A lone arginine stands out on the largely hydrophobic, helical face of this target, a helix-turn-helix transcriptional regulator from Bacteroidota. Against that face lies a 63-residue, two-helix minibinder. All the structures and binding effects here come from a prediction model, with no laboratory test behind them.

The target: MTYEEGKQKFVQTWGTLGSTWGINRTMAQIHALLLISPRPLCGDEIMEELQISRGNANMNIRALVDWGLVRKEIIAGDRRDFYSAEKDTYRVMLQIMKERRRRELAPVVGALDELRAAPLERSAGESEAEAEEFTKMVHALSDFTQKADQMLEMMIRRDEHWFYGKLMKMLIK

The starting binder, our first incumbent: SPEIDVARRLLRTSRAFAAETARIRRDPRAGLRGSVRARLLSIGSHFLFDLSLIVLERDRRSQ

Folding the sequences together gives this model.
């Protein structure tokens, strides 16, 4: 198997695995391509390698840069935009954790915190038991969600040795 | 290898979270508690999937 054949298989496999779980296929493929590439690639090279449109490439490259997984590189003597991926797998994992926390978890935490903090306005027909049950449920969900967020924050702030040690302990169980 | 076993466990858990998310979304009695639980399980499923791939790639690169 040649290098080019191995590269194409890796990129296709990564995209397919990601899309199976609802992750953007093109975003995953661009990320995989840049991870395996020995040098930065420009937008045209990415388009050619993946056979995608300029709009599709630009949108997903921008998303990868916004996630902090890809950097824009300046190449002396070349006016094109070049891109490279973070190759430290632990740092990639941390960036993905940070983005899923910000994009997916934080809105849930915020919504529950607002419900918990807001005084209940009494309405006609509501019993005291119904109000107490609602309050108890909101507090329990808020507490659980806040603890999940705090746990994720702690994982993000720890170093690689601590994190990997925890994963290995999960295996022993 | 231990890394492969960790990745398999993560993928299995990710699949279980996705399945439970789908079950809750089909349940008309789920309510607020169910909606929050489904959202958290979905987030966890995606995270465990991402982590499993990172663990496998780390193991591959250390060979």
């Amino acid at each position: 198997m040649t290098y080019e054949e191995g590269k194409q298989k890796f990129v296709q496999t990564w995209g397919t695995l990601g899309s199976t779980w609802g992750i953007n296929r093109t975003m995953a493929q661009i990320h995989a391509l840049l991870l395996i590439s020995p040098r930065p690639l420009c937008g045209d090279e990415i388009m050619e390698e993946l056979q995608i449109s300029r709009g599709n490439a630009n949108m997903n490259i921008r998303a990868l840069v916004d996630w902090g997984l890809v950097r824009k590189e300046i190449i002396a003597g070349d006016r094109r935009d070049f891109y490279s991926a973070e190759k430290d797998t632990y740092r990639v994992m941390l960036q993905i954790m940070k983005e899923r926390r910000r994009r997916e978890l934080a809105p849930v935490v915020g919504a529950l915190d607002e419900l918990r903090a807001a005084p209940l306005e009494r309405s006609a027909g509501e019993s005291e038991a119904e109000a107490e049950e609602f309050t108890k449920m909101v507090h329990a969900l808020s507490d659980f969600t806040q603890k999940a967020d705090q746990m994720l924050e702690m994982m993000i702030r720890r170093d690689e040795h601590w994190f990997y040690g925890k994963l290995m302990k999960m295996l022993i169980k | 290898s231990p890394e492969i076993d960790v990745a398999r466990r993560l993928l299995r858990t990710s699949r279980a979270f996705a399945a439970e998310t789908a079950r809750i979304r089909r349940d008309p009695r789920a309510g607020l508690r169910g909606s929050v639980r489904a959202r958290l399980l979905s987030i966890g499923s995606h995270f465990l999937f991402d982590l499993s791939l990172i663990v496998l790639e780390r193991d591959r690169r250390s060979q």

Each candidate is made from the incumbent, the best design so far. We begin with F49E on the binder's second helix, where Phe49 rests against the target's Leu17, Gly18, Trp21 and Ile23. The modelled interface is plausibly as stable as before, and the incumbent stays. Glu49 finds no steady partner, but the pose shifts, and the binder's Asp50 trades its salt bridge with the target's Arg100 for one with Arg101. New packing elsewhere may offset the lost ring.

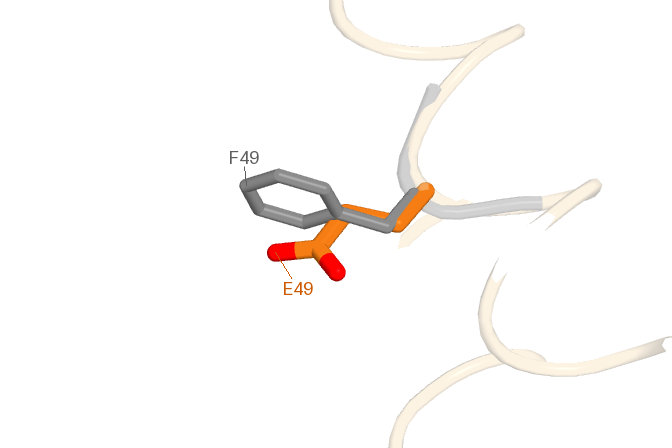
F49E, with the old binder laid onto the new pose, the old side chain gray and the new orange; target residues, blue in these close-ups, are too distant to appear here. Throughout, dashed lines are the polar contacts of just the one model drawn; the text follows the consensus of the predictions, so the two can differ.

Next come R9I, I43R and I54W. The binder's Arg9 grazes the target's Leu171, while Ile43 meets Glu104 and Leu105, and Ile54 sits on Thr89, Val92 and Met93. Predicted affinity decreases, and the model cannot place the variant reliably. Adding charge at one packed position and bulk at another could each do harm.

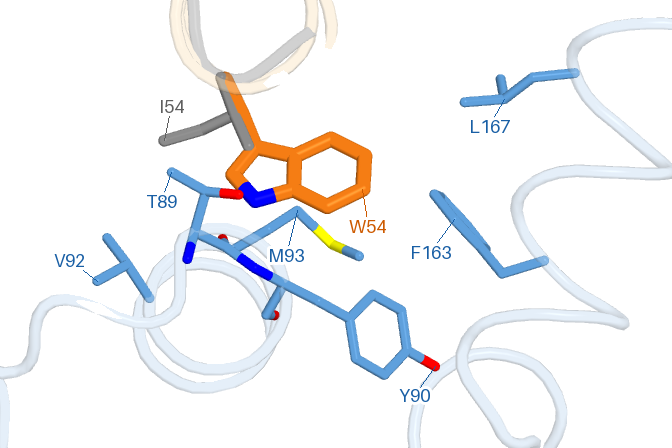
I54W, overlaid on the earlier pose, near the target's Thr89, Val92 and Met93.

E3P, H46N and R58P replace the binder's Glu3, hydrogen-bonded to the target's Tyr164; His46, lying against Arg100; and Arg58, which pairs with Glu160 and leans on Tyr164. This variant's computed affinity is seemingly lower, and its pose is uncertain. Proline at 58 removes a salt bridge and may disrupt the helix, though the three edits cannot be separated.

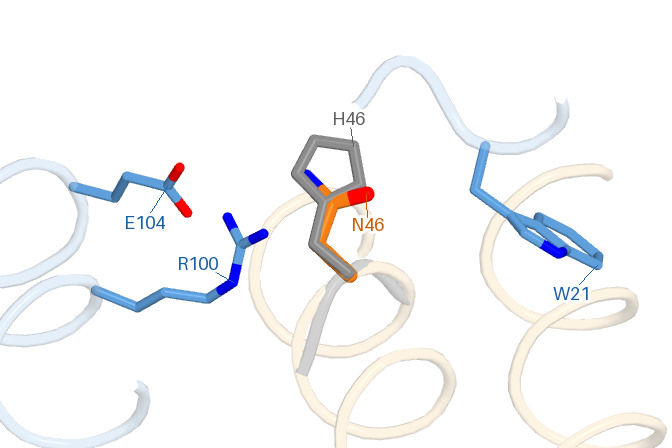
H46N, overlaid on the earlier pose, beside the target's Trp21, Arg100 and Glu104.

P2I and E3R alter the start of the first helix, where Pro2 brushes the target's Met168 and Glu3 bonds to Tyr164. Of the two designs, the incumbent is the better predicted binder. The variant has no dependable pose, so blaming the charge reversal is only a guess.

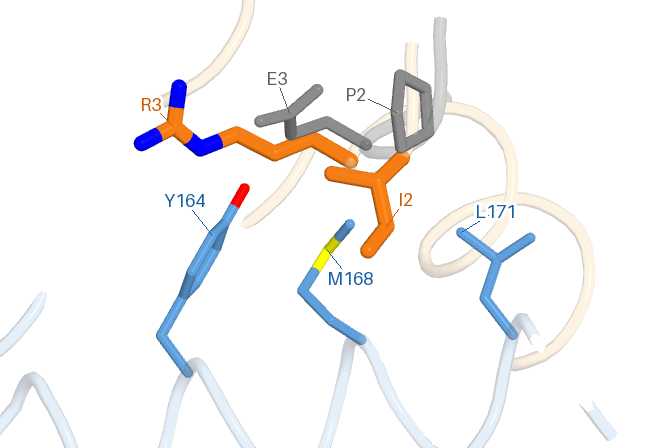
P2I and E3R, overlaid on the earlier pose, near the target's Tyr164, Met168 and Leu171.

In V6T with A18V, the binder's Val6 starts out against the target's Met168 and Leu171, and Ala18 at the edge of Trp21. The predicted call is no real difference, so the incumbent stays. Both edits are modest in size, but the variant's placement is too doubtful to show how they fit.

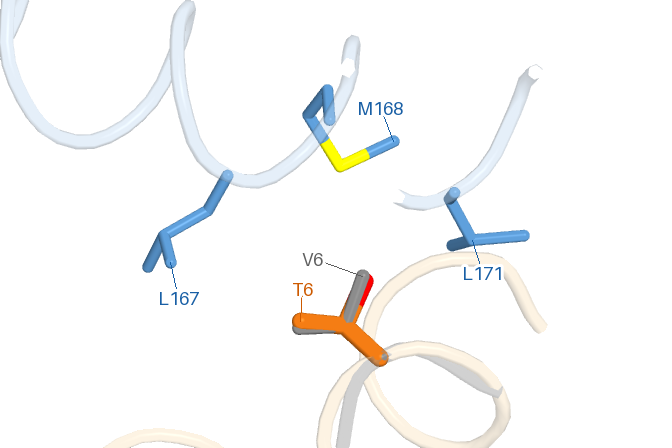
V6T, overlaid on the earlier pose, by the target's Leu167, Met168 and Leu171.

R60Q changes a binder arginine that only skims the target's Phe10. The modelled interface is plausibly less stable, and no convincing pose emerges. So faint a contact does not explain the loss.

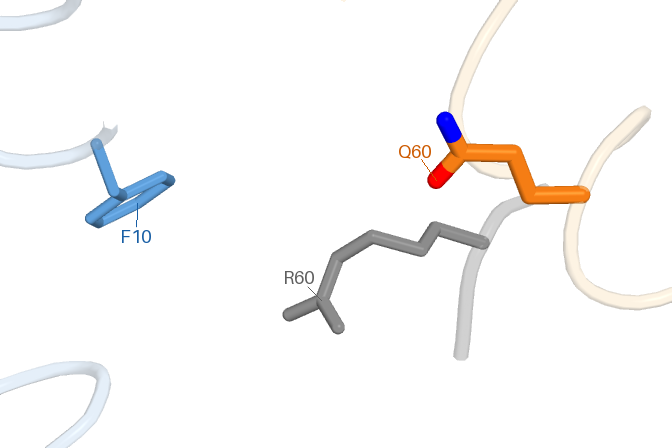
R60Q next to the target's Phe10.

L32I, F49I and L51F reshape hydrophobic side chains along the second helix. Leu32 contacts the target's Met137 and Leu141, Phe49 the patch around Trp21, and Leu51 both Phe163 and Leu167. Expected affinity falls below the incumbent's, with the binding mode unresolved. Shape may matter as well as hydrophobicity, although the earlier tolerance of glutamate makes position 49 hard to blame.

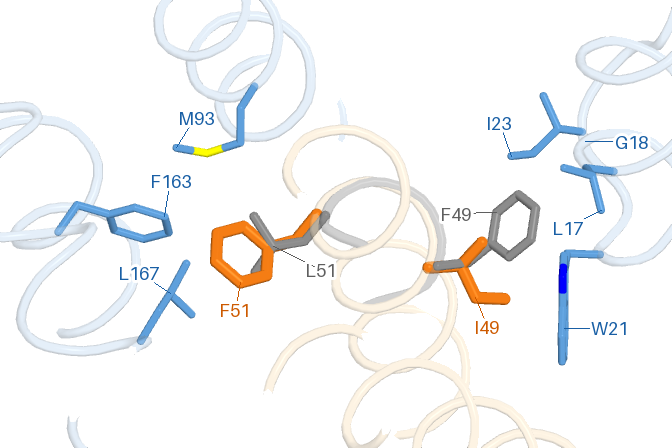
F49I and L51F, overlaid on the earlier pose, with target residues including Trp21, Phe163 and Leu167.

E3M, R9L and R39W exchange charged binder residues for hydrophobic ones. Glu3 bonds to the target's Tyr164, Arg9 just reaches Leu171, and Arg39 lies on Val108. Computed affinity appears lower, and the model settles on no trustworthy arrangement. Extra hydrophobic surface alone is apparently not enough.

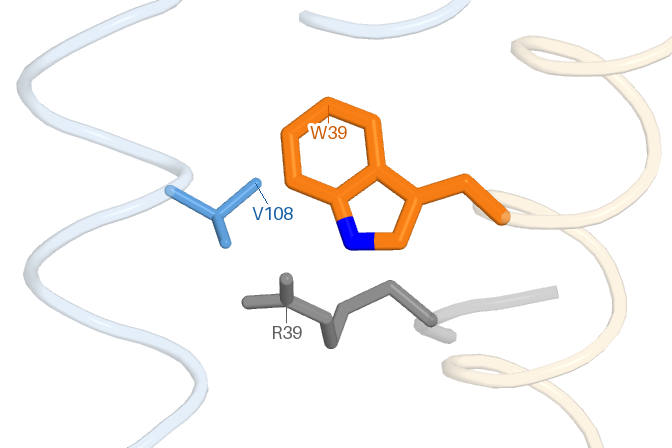
R39W beside the target's Val108.

E3I and D5N replace the binder's Glu3, the partner of the target's Tyr164, and Asp5, which has no regular contact. The prediction favors the incumbent and leaves the variant's position in doubt. Isoleucine cannot keep the hydrogen bond, but both edits also remove acids that may stabilize the start of the helix.

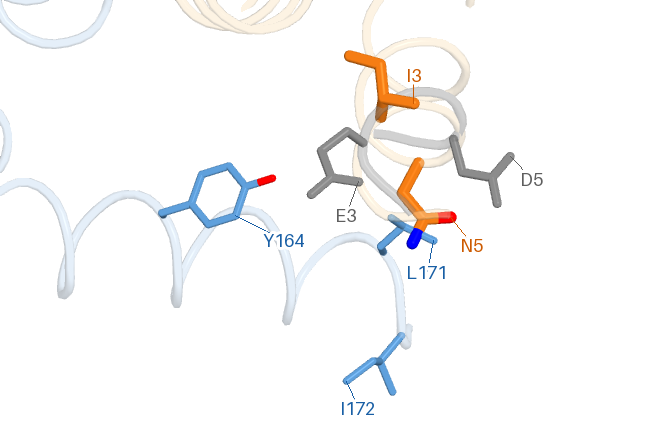
E3I and D5N, overlaid on the earlier pose, near the target's Tyr164, Leu171 and Ile172.

H46Y and F47E sit mid-interface, where the binder's His46 touches the target's Arg100, and Phe47 touches Met97 and Arg100. The predicted call is worse, without a reliable pose. I suspect the cost of burying glutamate beside methionine, though the tyrosine could contribute.

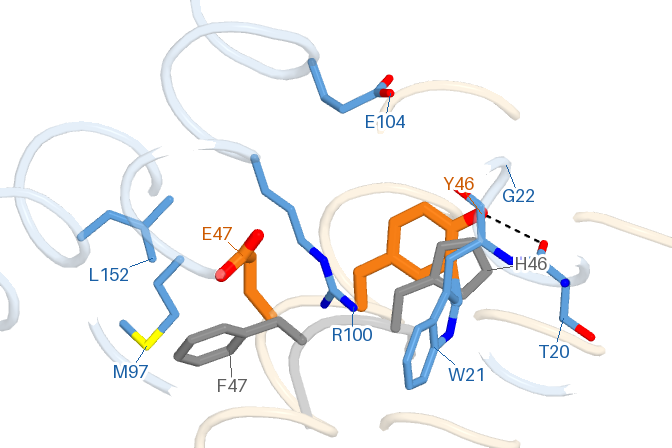
H46Y and F47E among target residues including Trp21, Met97 and Arg100.

P2W, R15K and V36R span both binder helices. Pro2 lightly touches the target's Met168, Arg15 lies on Trp21, and Val36 on Leu112 and Leu141. The computed interface is plausibly less stable, and its geometry is uncertain. An arginine between two leucines is one possible cause.

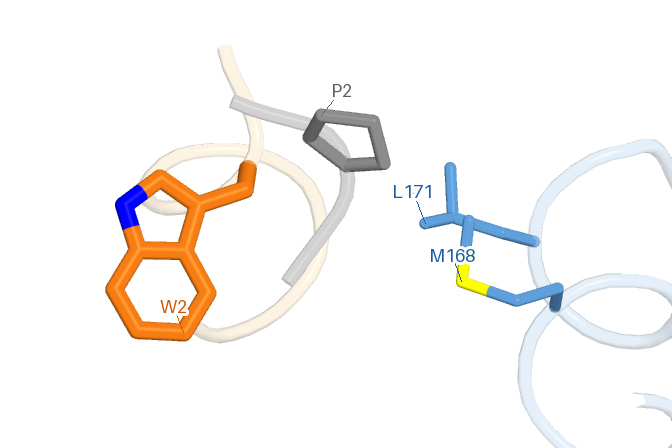
P2W, overlaid on the earlier pose, near the target's Met168 and Leu171.

D50A trims the binder's Asp50, which sits against the target's Ile96 and forms a salt bridge with Arg100. Predicted affinity increases greatly, and this becomes the incumbent. Ala50 now touches the target's Met93, and the pose shifts, letting the binder's Arg39 hydrogen-bond to the backbone of the target's Glu104. The salt bridge probably never repaid the cost of stripping water from a carboxylate in such hydrophobic surroundings.

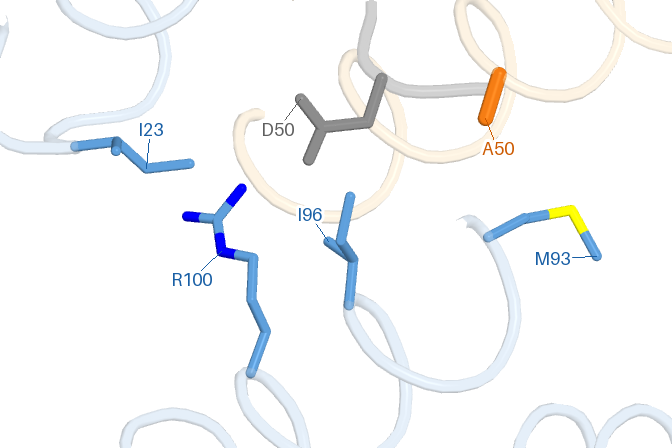
D50A with the target's Ile23, Met93, Ile96 and Arg100.

R39M and V55I are made on that alanine background. Besides its new hydrogen bond, the binder's Arg39 contacts the target's Glu104 and Val108, while Val55 grazes Tyr164, Leu167 and Met168. The variant's computed affinity is seemingly higher, and both edits carry forward. Met39 gives up the hydrogen bond but adds Leu105 to its packing, and Ile55 settles on Met168. Closer hydrophobic fit at either site could explain the gain.

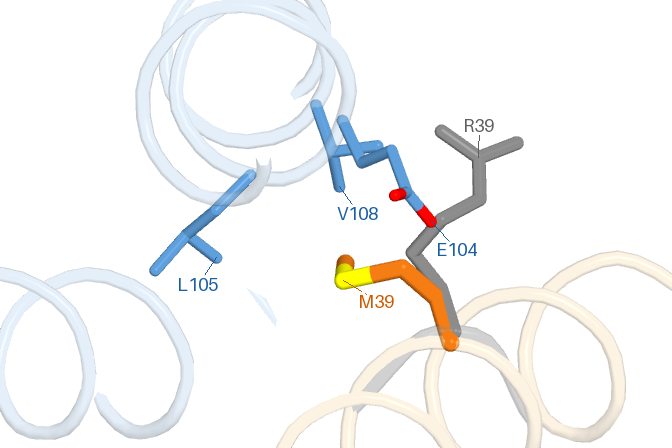
R39M against the target's Glu104, Leu105 and Val108.

R33A, M39R and A50D shorten the binder's Arg33, on the fringe of the target's Glu133, Met137 and Leu141, and revert Met39, against Glu104, Leu105 and Val108, and Ala50, against Met93. The incumbent is by far the better predicted binder, and the variant cannot be placed with confidence. The restored aspartate is the leading suspect, since removing it alone helped so much.

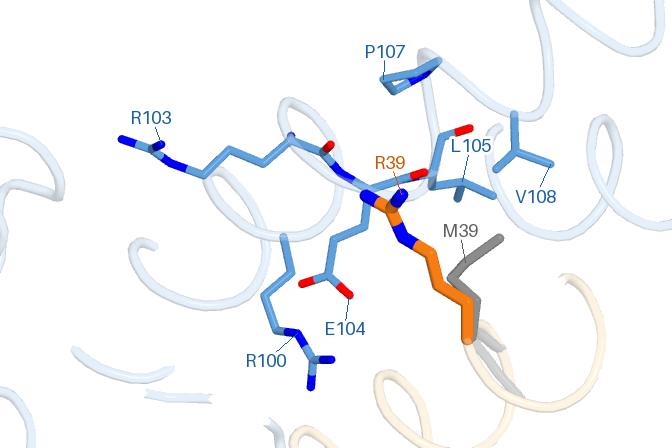
M39R, overlaid on the earlier pose, near the target's Glu104, Leu105 and Val108.

Now take H46Q, A50Y and L56I. In the incumbent, His46 contacts the target's Trp21, Ile96 and Met97 and hydrogen-bonds to Arg100, Ala50 meets Met93, and Leu56 has no steady partner. The predicted call is better, and all three edits are kept. Gln46 preserves the histidine's contacts and Ile56 still lacks any, whereas Tyr50 spreads across the target's Trp14, Val92, Met93 and Ile96. The ring probably fills space that alanine left empty, although no variant tests it alone.

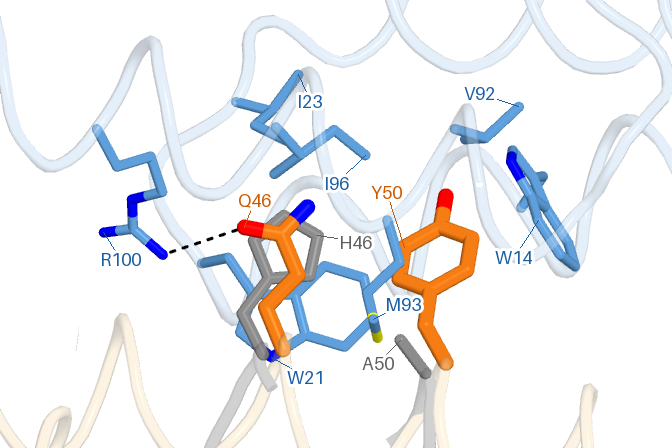
H46Q and A50Y among target residues including Trp14, Trp21, Met93, Ile96 and Arg100.

L53R changes a binder leucine that by now only brushes the target's Trp14 and Thr89. The modelled interface is plausibly just as stable, and the edit is not adopted. Arg53 keeps a slight touch on Thr89, suggesting a peripheral position that can accommodate charge.

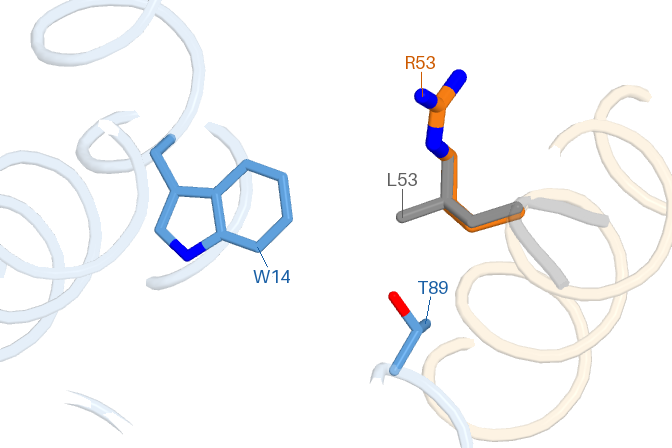
L53R by the target's Trp14 and Thr89.

F47V, L51I and R58V put branched side chains into the second helix. Phe47 nestles among the target's Met93, Met97, Met155 and Phe163, Leu51 meets Phe163 and Leu167, and Arg58 pairs with Glu160 while resting on Tyr164. Predicted affinity roughly matches the incumbent's, and the incumbent stays. Val47 keeps only Met97, Ile51 loosens its contacts, and Val58 keeps Tyr164 without the salt bridge. Fresh packing by the binder's Ile54 on Phe163 and Ile55 on Leu167 may compensate.

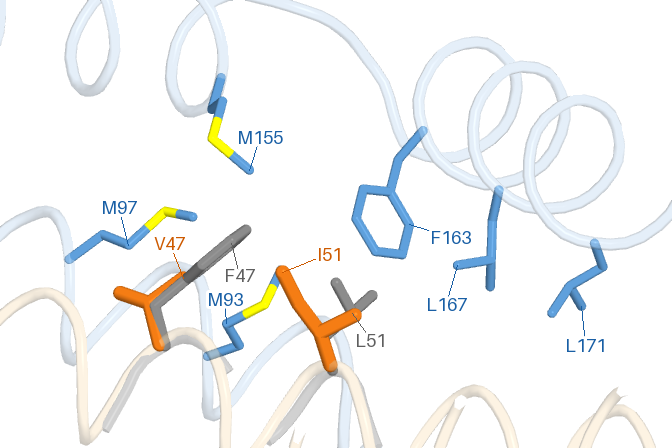
F47V and L51I with target residues including Met97, Phe163 and Leu167.

The best design overall carries R39M, H46Q, D50Y, V55I and L56I. It has a confidently modelled interface and is predicted to bind far better than the start.

Its sequence: SPEIDVARRLLRTSRAFAAETARIRRDPRAGLRGSVRAMLLSIGSQFLFYLSLIIIERDRRSQ

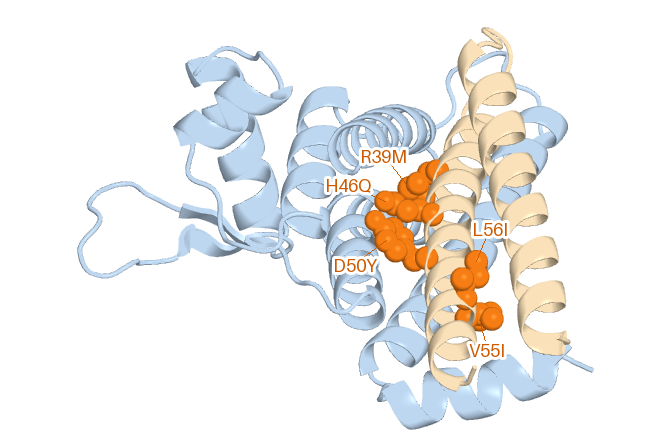
The final complex, target pale blue and binder pale orange, with side chains changed from the start shown as orange spheres.

The predictions favor a long binder helix with a mostly hydrophobic face. The clearest preference is at position 50, facing the target's Met93 and Ile96: avoid aspartate, even with a salt bridge on offer, and use an uncharged residue, tyrosine in the best design. The target's Arg100 can instead take neutral hydrogen bonds from the binder's Ser42 and Gln46.

Along that helix, the favored design puts aliphatic residues at 32, 36 and 40 against the target's Met137, Leu141 and Phe144, and methionine at 39 against Leu105 and Val108. Hydrophobic residues at 43, 47, 51, 54 and 55 cover the target's Met93, Met97 and the stretch from Phe163 to Met168, while the first helix adds Val6 and Leu10 against Leu171. Positions 49 and 53 each tolerate a charge in the background tested, and Phe47 and Arg58 appear replaceable when the packing adjusts. Charges at 36, 43 or 47, tryptophan at 54, proline at 58 and replacements for Glu3 all occur in candidates predicted to be worse, but always alongside other edits, so treat them as cautions.